Target, the ribonuclease P protein component from Petrotogaceae: MEGQTFKKKERLRLKRNFKNVFEKGGRLIDNNFVIIYVPNTMDYNRIAVIVNRKFGNAVVRNLIKRYIREIYRTNKTFFPLGYDFVFIPRKELSKNFKGIDYSQIKNQILKLVRKLEA

Starting binder, a nanobody numbered sequentially along its chain: EVQLVESGGGLVQPGGSLRLSCAASGFTFDDDDDIGWVRRAPGKGEELVARYMLMIDRTYYADSVKGRFTISADISKNTAYLQMNSLRVEDTAVYYCARDKFTDLRPNTFTIWGQGTLVTVSS

Structure prediction before any mutation:
Amino acid sequence: MEGQTFKKKERLRLKRNFKNVFEKGGRLIDNNFVIIYVPNTMDYNRIAVIVNRKFGNAVVRNLIKRYIREIYRTNKTFFPLGYDFVFIPRKELSKNFKGIDYSQIKNQILKLVRKLEA
Amino acid sequence: EVQLVESGGGLVQPGGSLRLSCAASGFTFDDDDDIGWVRRAPGKGEELVARYMLMIDRTYYADSVKGRFTISADISKNTAYLQMNSLRVEDTAVYYCARDKFTDLRPNTFTIWGQGTLVTVSS
């Protein structure tokens, strides 16, 4: 369905938007994630995922990136429109990587995003 | 009592190089920290010259210094550095090392500052 796609225009280009995101963005934080959010001037969202090299090897880092992109793509209704989002998995999450499944990561991200509705 | 102490400033000719050091005491740099170098030139406001965001392992540089300055950190020595190459008269300023918690809810708020080290670029 069209509501579950991740179009090229929805990719946040951090090099071009670095200053705005990291200087002006609000932050949603728990032990496992930082999610930076900043209003944009569009009627759609853009996202980026940043994974520190210390999170794990390339396989691990690519897997968490795919999980986060899939969670965004399939749960867009949880995200207010007109925002740029940056997802940053924290080191604490990497400690349990072998034991953490997709549903747990999904629930953690969506719990954080809900704070924007309050 | 937390402190940042800068060193390595001085007088240098245009085209020269300096390396500034920033030693932390009373706390240890960790992945939740951003390390910044801020300069203040006579008659001008503060300019964020470089920022190293340890959590995401990324650096930011002001356009005025891109390609000439390099920020780095040695966590085992609890010290940050600013390598300044190809110095210009316009780089003359007091350089401050500063720390922000990446996880603080107030963005762009450096909470620990050093006392500054003077860099003078003059022929």

The site was a hydrophobic patch bordered by basic residues. Binder CDR2 residues M53, M55, I56 and Y60 covered target F18, F22, V34, I50 and I88. From CDR3, F102 joined that patch while T103 lay against target I29. Binder D31, D32 and D57 formed salt bridges with target K91, R90 and R53, respectively. All structures and binding effects here were computed rather than measured, and may be mistaken.

Step 1. Effect on affinity, F102M: essentially none expected. Binder F102 had rested against target F22, R27, V34 and I88. Methionine kept the F22 contact and a backbone hydrogen bond to R27. New contacts elsewhere, including one from binder D104 to target R27, may have offset the lost packing. The starting design remained the running best.

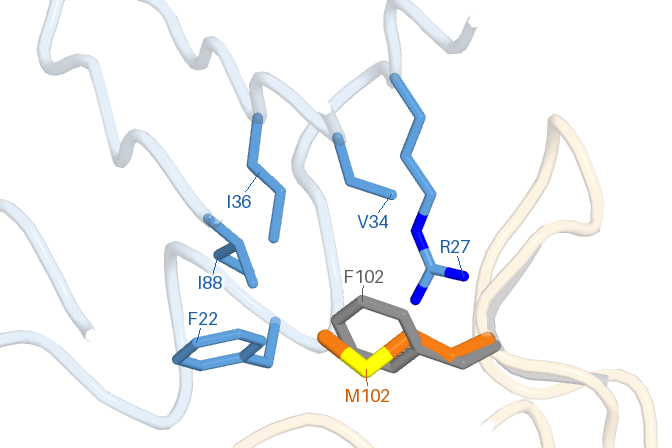
F102M beside target F22, R27, V34 and I88, with the old side chain gray, the new one orange and target residues blue. Dashes in these pictures mark polar contacts in a single prediction; the text goes by what most predictions agree on, which may be fewer bonds.

Step 2. Against the running best, M55I was predicted to leave binding about the same. Isoleucine retained the backbone hydrogen bond to target N52 but gave up methionine's packing against V34 and I88. A new salt bridge from binder D100 to target R27 possibly compensated. The edit was not kept.

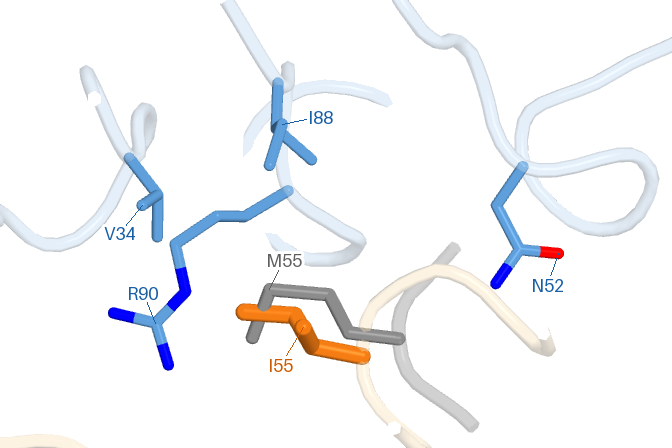
M55I beside target V34, N52, I88 and R90.

Step 3. In the D32Y, F102Q, T103I, P107Q variant, predicted recognition of the target was far poorer than in the running best. The binder could not be placed reliably, so its new contacts were unknown. Removing the charge that paired with target R90 and the ring that covered the hydrophobic patch were plausible causes, neither isolated. The set was dropped.

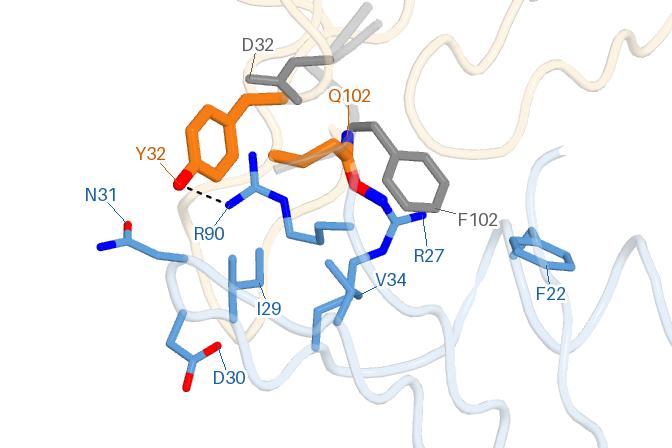
F102Q and D32Y with target F22, R27, I29, V34 and R90.

Step 4. Introducing D104Y into the binder increased its predicted affinity for the target. Aspartate and tyrosine both only grazed target R27, and packing was lost between binder F102 and target V34 and between binder N108 and target E23. The contacts did not explain the gain. This variant became the running best.

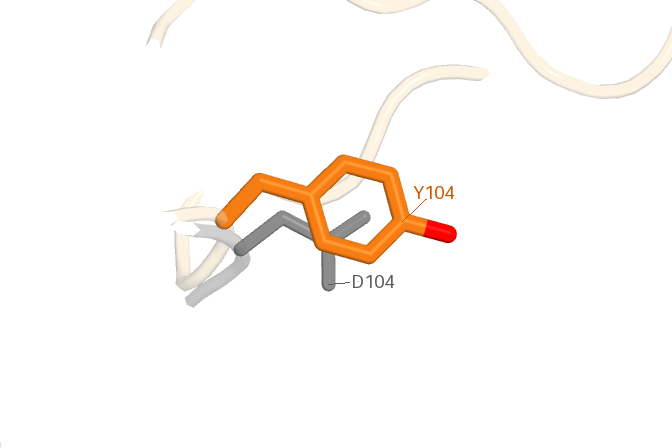
D104Y, with no target residue near enough to be drawn.

Step 5. For the binder in complex with the target, N108I was modelled as roughly affinity-neutral. Asparagine had only brushed target E23, and isoleucine found no lasting partner, suggesting that a hydrophobic side chain had little to bury there. N108 stayed.

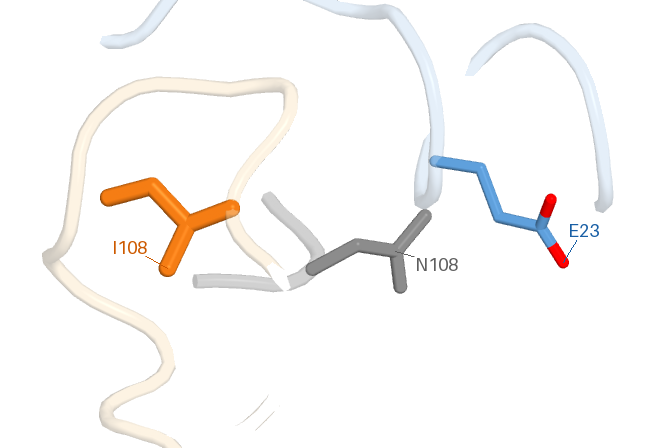
N108I beside target E23.

Step 6. Logged M55I, F102L, T103V and L105F. Predicted affinity for the target: worsened. Binder I55 still reached target I88 but no longer V34 or R90, and binder L102 exchanged packing against target F22, I36 and I88 for V34. Binder V103 held on to target I29, while F105 made no stable contact. Thinner coverage of the patch may have been the cost. None of the edits was kept.

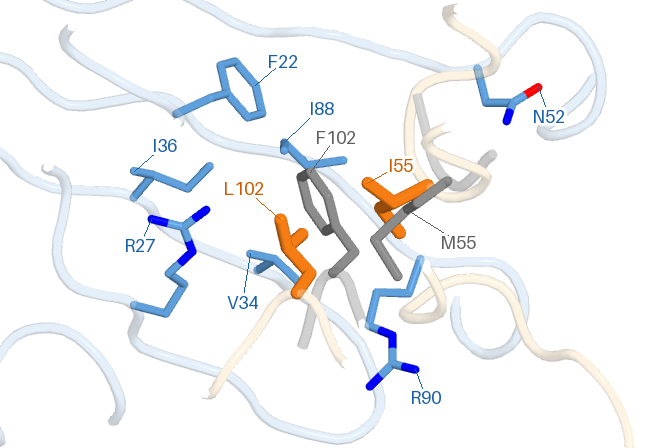
M55I and F102L among target F22, V34, I36, I88 and R90.

Step 7. Against the running best, M53L, M55I, L105V and N108S were predicted to give a much poorer binder. Binder L53 added target F22 to its F18 contact, and V105 and S108 hydrogen-bonded to target R27. However, binder I55 lost both its packing and its bond to target N52. That loss might have outweighed the gains, though the edits were not separated. The set was discarded.

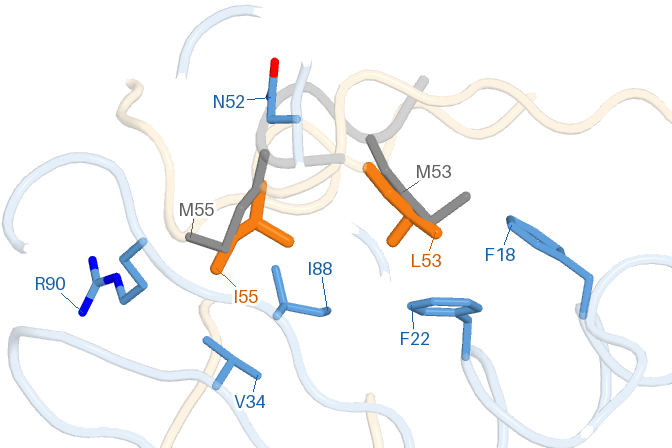
M55I and M53L among target F18, F22, V34, N52 and I88.

Step 8. In the T103W variant, computed recognition of the target was poorer than in the running best. Threonine had sat against target I29, whereas tryptophan only skimmed I29 and V34, and binder Y60 came away from target F18. The large indole probably fitted this spot less well. T103 stayed.

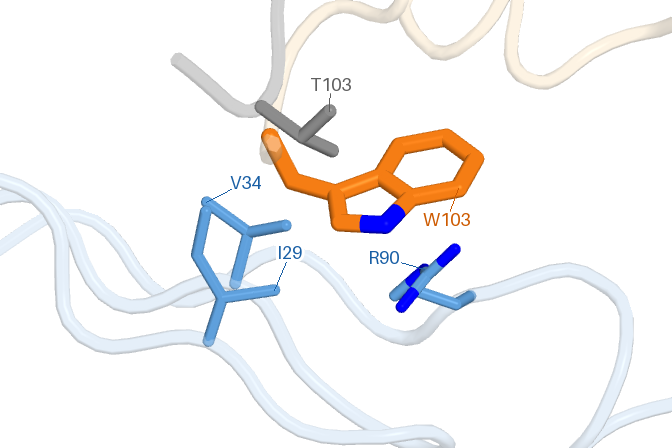
T103W beside target I29, V34 and R90.

Step 9. Introducing F102M into the binder, now carrying Y104, increased its expected affinity. Methionine kept target F22 and the R27 backbone bond, trading I36 and I88 for V34. Binder Y104 and L105 gained backbone hydrogen bonds to target R27, and P107 met target K24. A flexible side chain may have let CDR3 settle along the target strand, although the same edit had been neutral in step 1. It was carried forward with Y104.

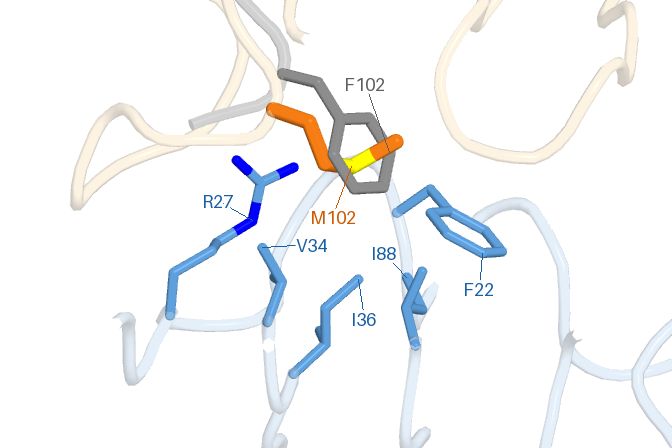
F102M beside target F22, R27, V34, I36 and I88.

Step 10. For the binder in complex with the target, M102F, Y104D, L105G and T111D together were modelled as strongly affinity-reducing. Binder D104 gained a salt bridge to target K115 and a bond to the I29 backbone, G105 kept its backbone pairing, and D111 had no steady partner. Packing was lost from binder position 102 to target F22, R58 to target I50 and T103 to target I29. The added polar contacts apparently did not compensate, and the set was dropped.

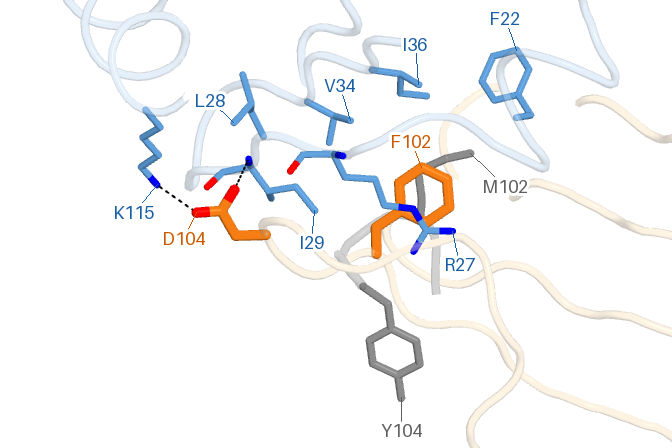
M102F and Y104D among target F22, R27, I29, V34 and K115.

Step 11. Logged M55I. Predicted affinity for the target: sharply worsened. Methionine had spanned target V34, I88 and R90; the shorter, branched isoleucine packed only against I88, while retaining the N52 bond. Binder L105 also lost its backbone pairing with target R27. Since the edit had been neutral in step 2, its cost seemed to depend on the surrounding loops. It was not kept.

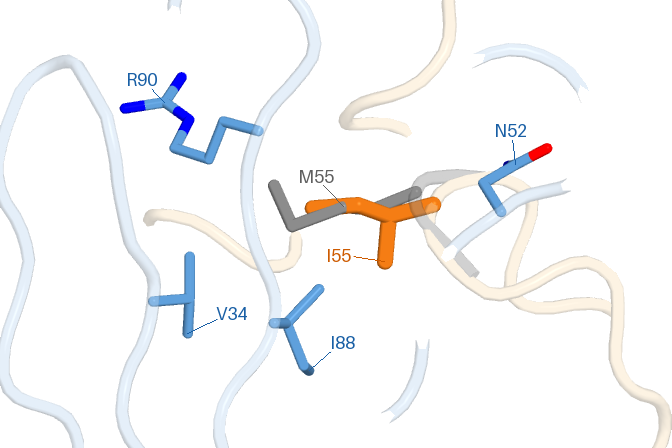
M55I beside target V34, N52, I88 and R90.

Step 12. Against the running best, M53I, M55I, Y104D and L105F were predicted to give a better binder. Binder I53 preserved packing against target F18 and F22, and I55 this time reached target V34 as well as I88. Binder D104 bonded to the target I29 backbone and paired with K115. Binder F105 kept its backbone bond and added packing against target L28 and K115, while CDR1 gained salt bridges to target R90 and K91. The wider footprint may have helped, but this step credited no single edit. All four entered the running best.

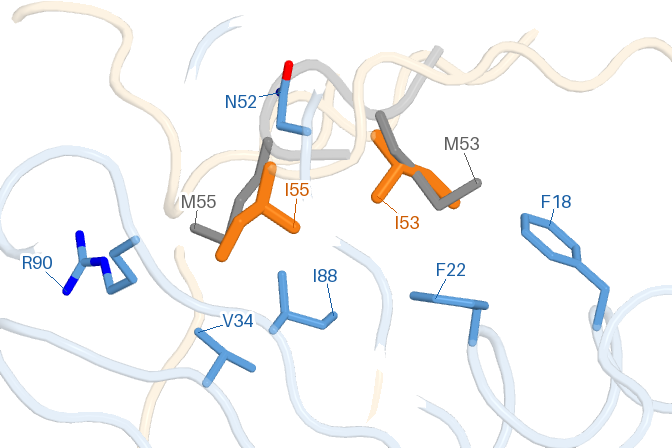
M55I and M53I among target F18, F22, V34, N52 and I88.

Step 13. In the F105L variant, predicted recognition of the target fell far below that of the running best. Leucine maintained the backbone pairing with target R27 but lost the packing against L28 and K115. This single reversal suggested that the ring mattered greatly in the current design, although it had found no partner in step 6. F105 stayed.

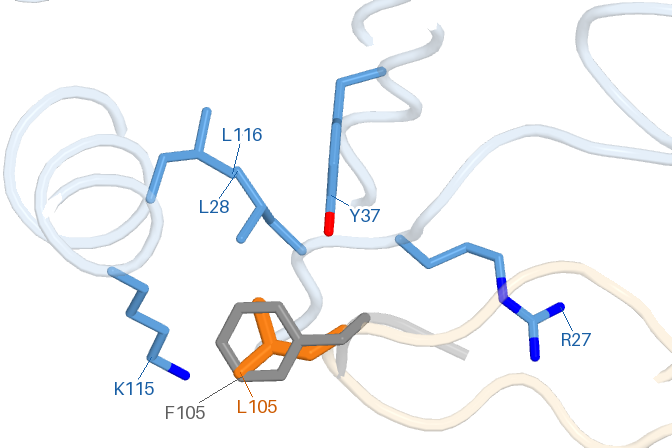
F105L beside target R27, L28, Y37, K115 and L116.

Step 14. Introducing F105L, R106K, N108S and T109G into the binder decreased its computed affinity. Binder L105 touched target L28 but missed K115. K106 kept a backbone bond to target R27 without arginine's close approach of like charges, S108 bonded to the target backbone at F22, E23 and G25, and binder G109 made no stable contact. These changes may have softened the loss of the ring. The set was not kept.

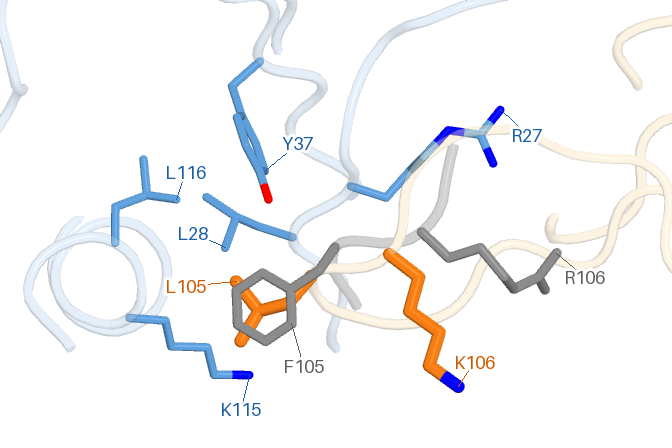
F105L and R106K with target R27, L28, Y37 and K115.

Step 15. For the binder in complex with the target, F105G was modelled as a large loss of affinity. Glycine still paired with the target R27 backbone but had no side chain to lay on L28 and K115. Binder D30 and D31 also lost their links to target K91. Backbone pairing alone again appeared insufficient, and F105 was retained.

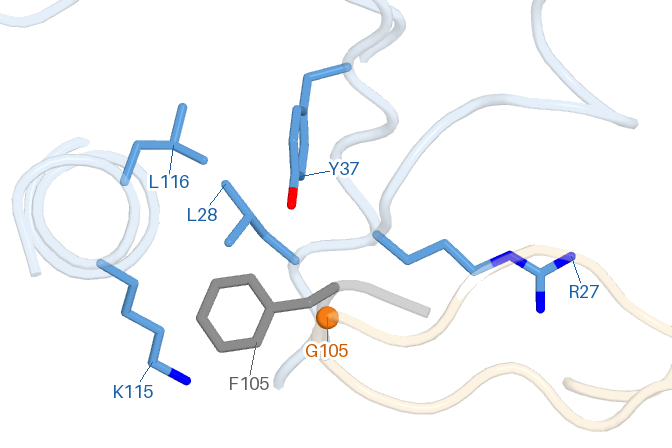
F105G beside target R27, L28, Y37, K115 and L116.

Step 16. Logged I56D. Expected affinity for the target: greatly worsened. Isoleucine had nestled among target F18, F22, I50 and I88, of which aspartate kept only I50. Binder R51 also let go of target F22. A carboxylate here probably sacrificed packing and paid to shed water in nonpolar surroundings. I56 stayed.

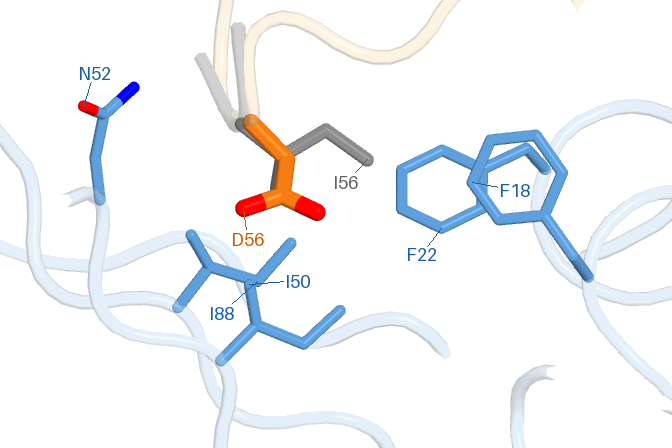
I56D among target F18, F22, I50, N52 and I88.

Step 17. Against the running best, D104E was predicted to give a much poorer binder. Glutamate preserved the salt bridge to target K115 and the bond to the I29 backbone, but its packing moved from K115 to R27 and I29. Binder D100 lost its salt bridge to target R27, and R51 lost target F22. The extra methylene may have shifted the binder despite conserving the charge. The edit was dropped.

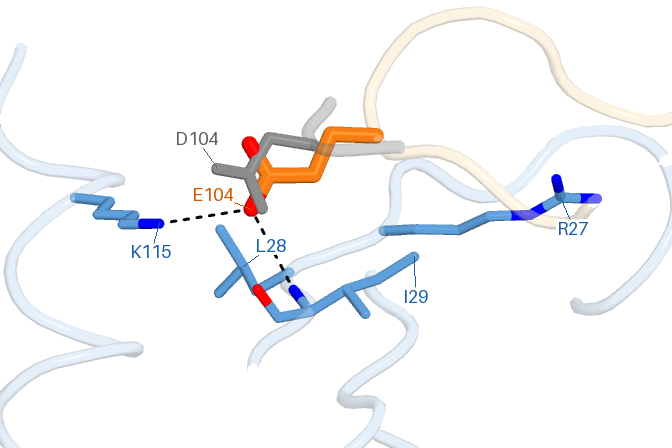
D104E beside target R27, L28, I29 and K115.

Step 18. In the M102L, T103V, D104P, N108S variant, modelled recognition of the target was far poorer than in the running best. Binder L102 added packing against target I29, S108 met target E23, and V103 remained marginal. Binder P104 touched target I29 but lost aspartate's hydrogen bond and K115 salt bridge, while binder D30 and D31 lost their salt bridges too. These polar losses were a likely cause, though no edit was isolated. The set was discarded.

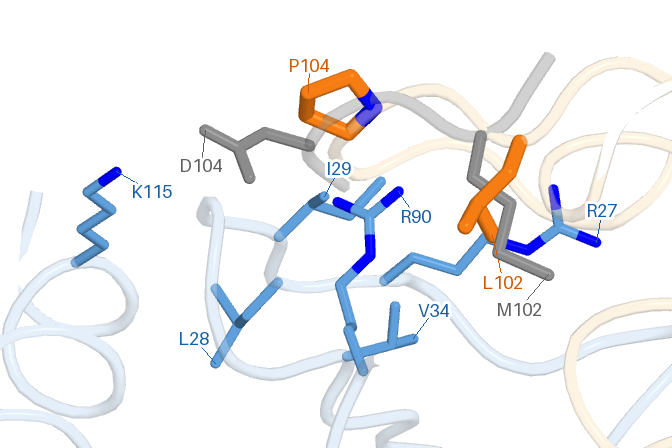
M102L and D104P among target R27, I29, V34 and K115.

The best design overall came from step 12: EVQLVESGGGLVQPGGSLRLSCAASGFTFDDDDDIGWVRRAPGKGEELVARYILIIDRTYYADSVKGRFTISADISKNTAYLQMNSLRVEDTAVYYCARDKMTDFRPNTFTIWGQGTLVTVSS

It differed from the start by M53I, M55I, F102M and L105F, with position 104 back at aspartate. It was predicted to bind far better than the starting nanobody, and its interface was modelled with confidence.

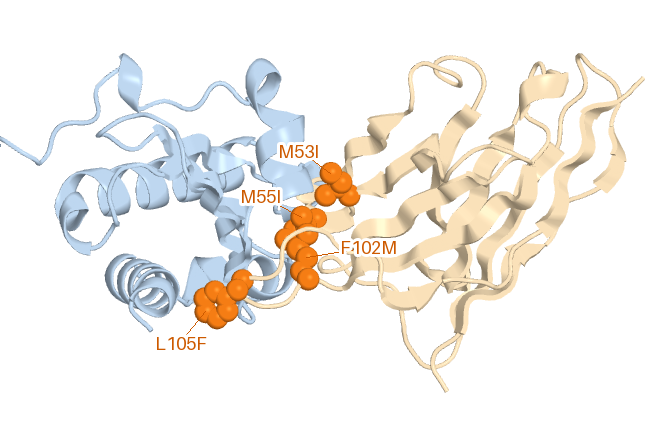
The final complex, with the target pale blue, the binder pale orange and side chains that differ from the start as orange spheres.

The predictions favored a hydrophobic CDR2 over target F18, F22, V34, I50 and I88, with binder I56 at its centre and isoleucines at 53 and 55 alongside. In CDR3 they favored methionine at 102, backbone pairing with target R27, a short acidic side chain at 104 reaching target K115 and the I29 backbone, and phenylalanine at 105 against target L28 and K115. Binder D30, D31 and D32 complemented target R90 and K91, though none was tested alone.

In the best design, the predictions disfavored aspartate at binder 56, the longer glutamate at 104, and leucine or glycine at 105; earlier, they disfavored bulky tryptophan at 103. Preferences at binder 55, 102 and 104 depended on the rest of the sequence. M55I in particular never helped alone, so the predictions supported it only as part of the final combination.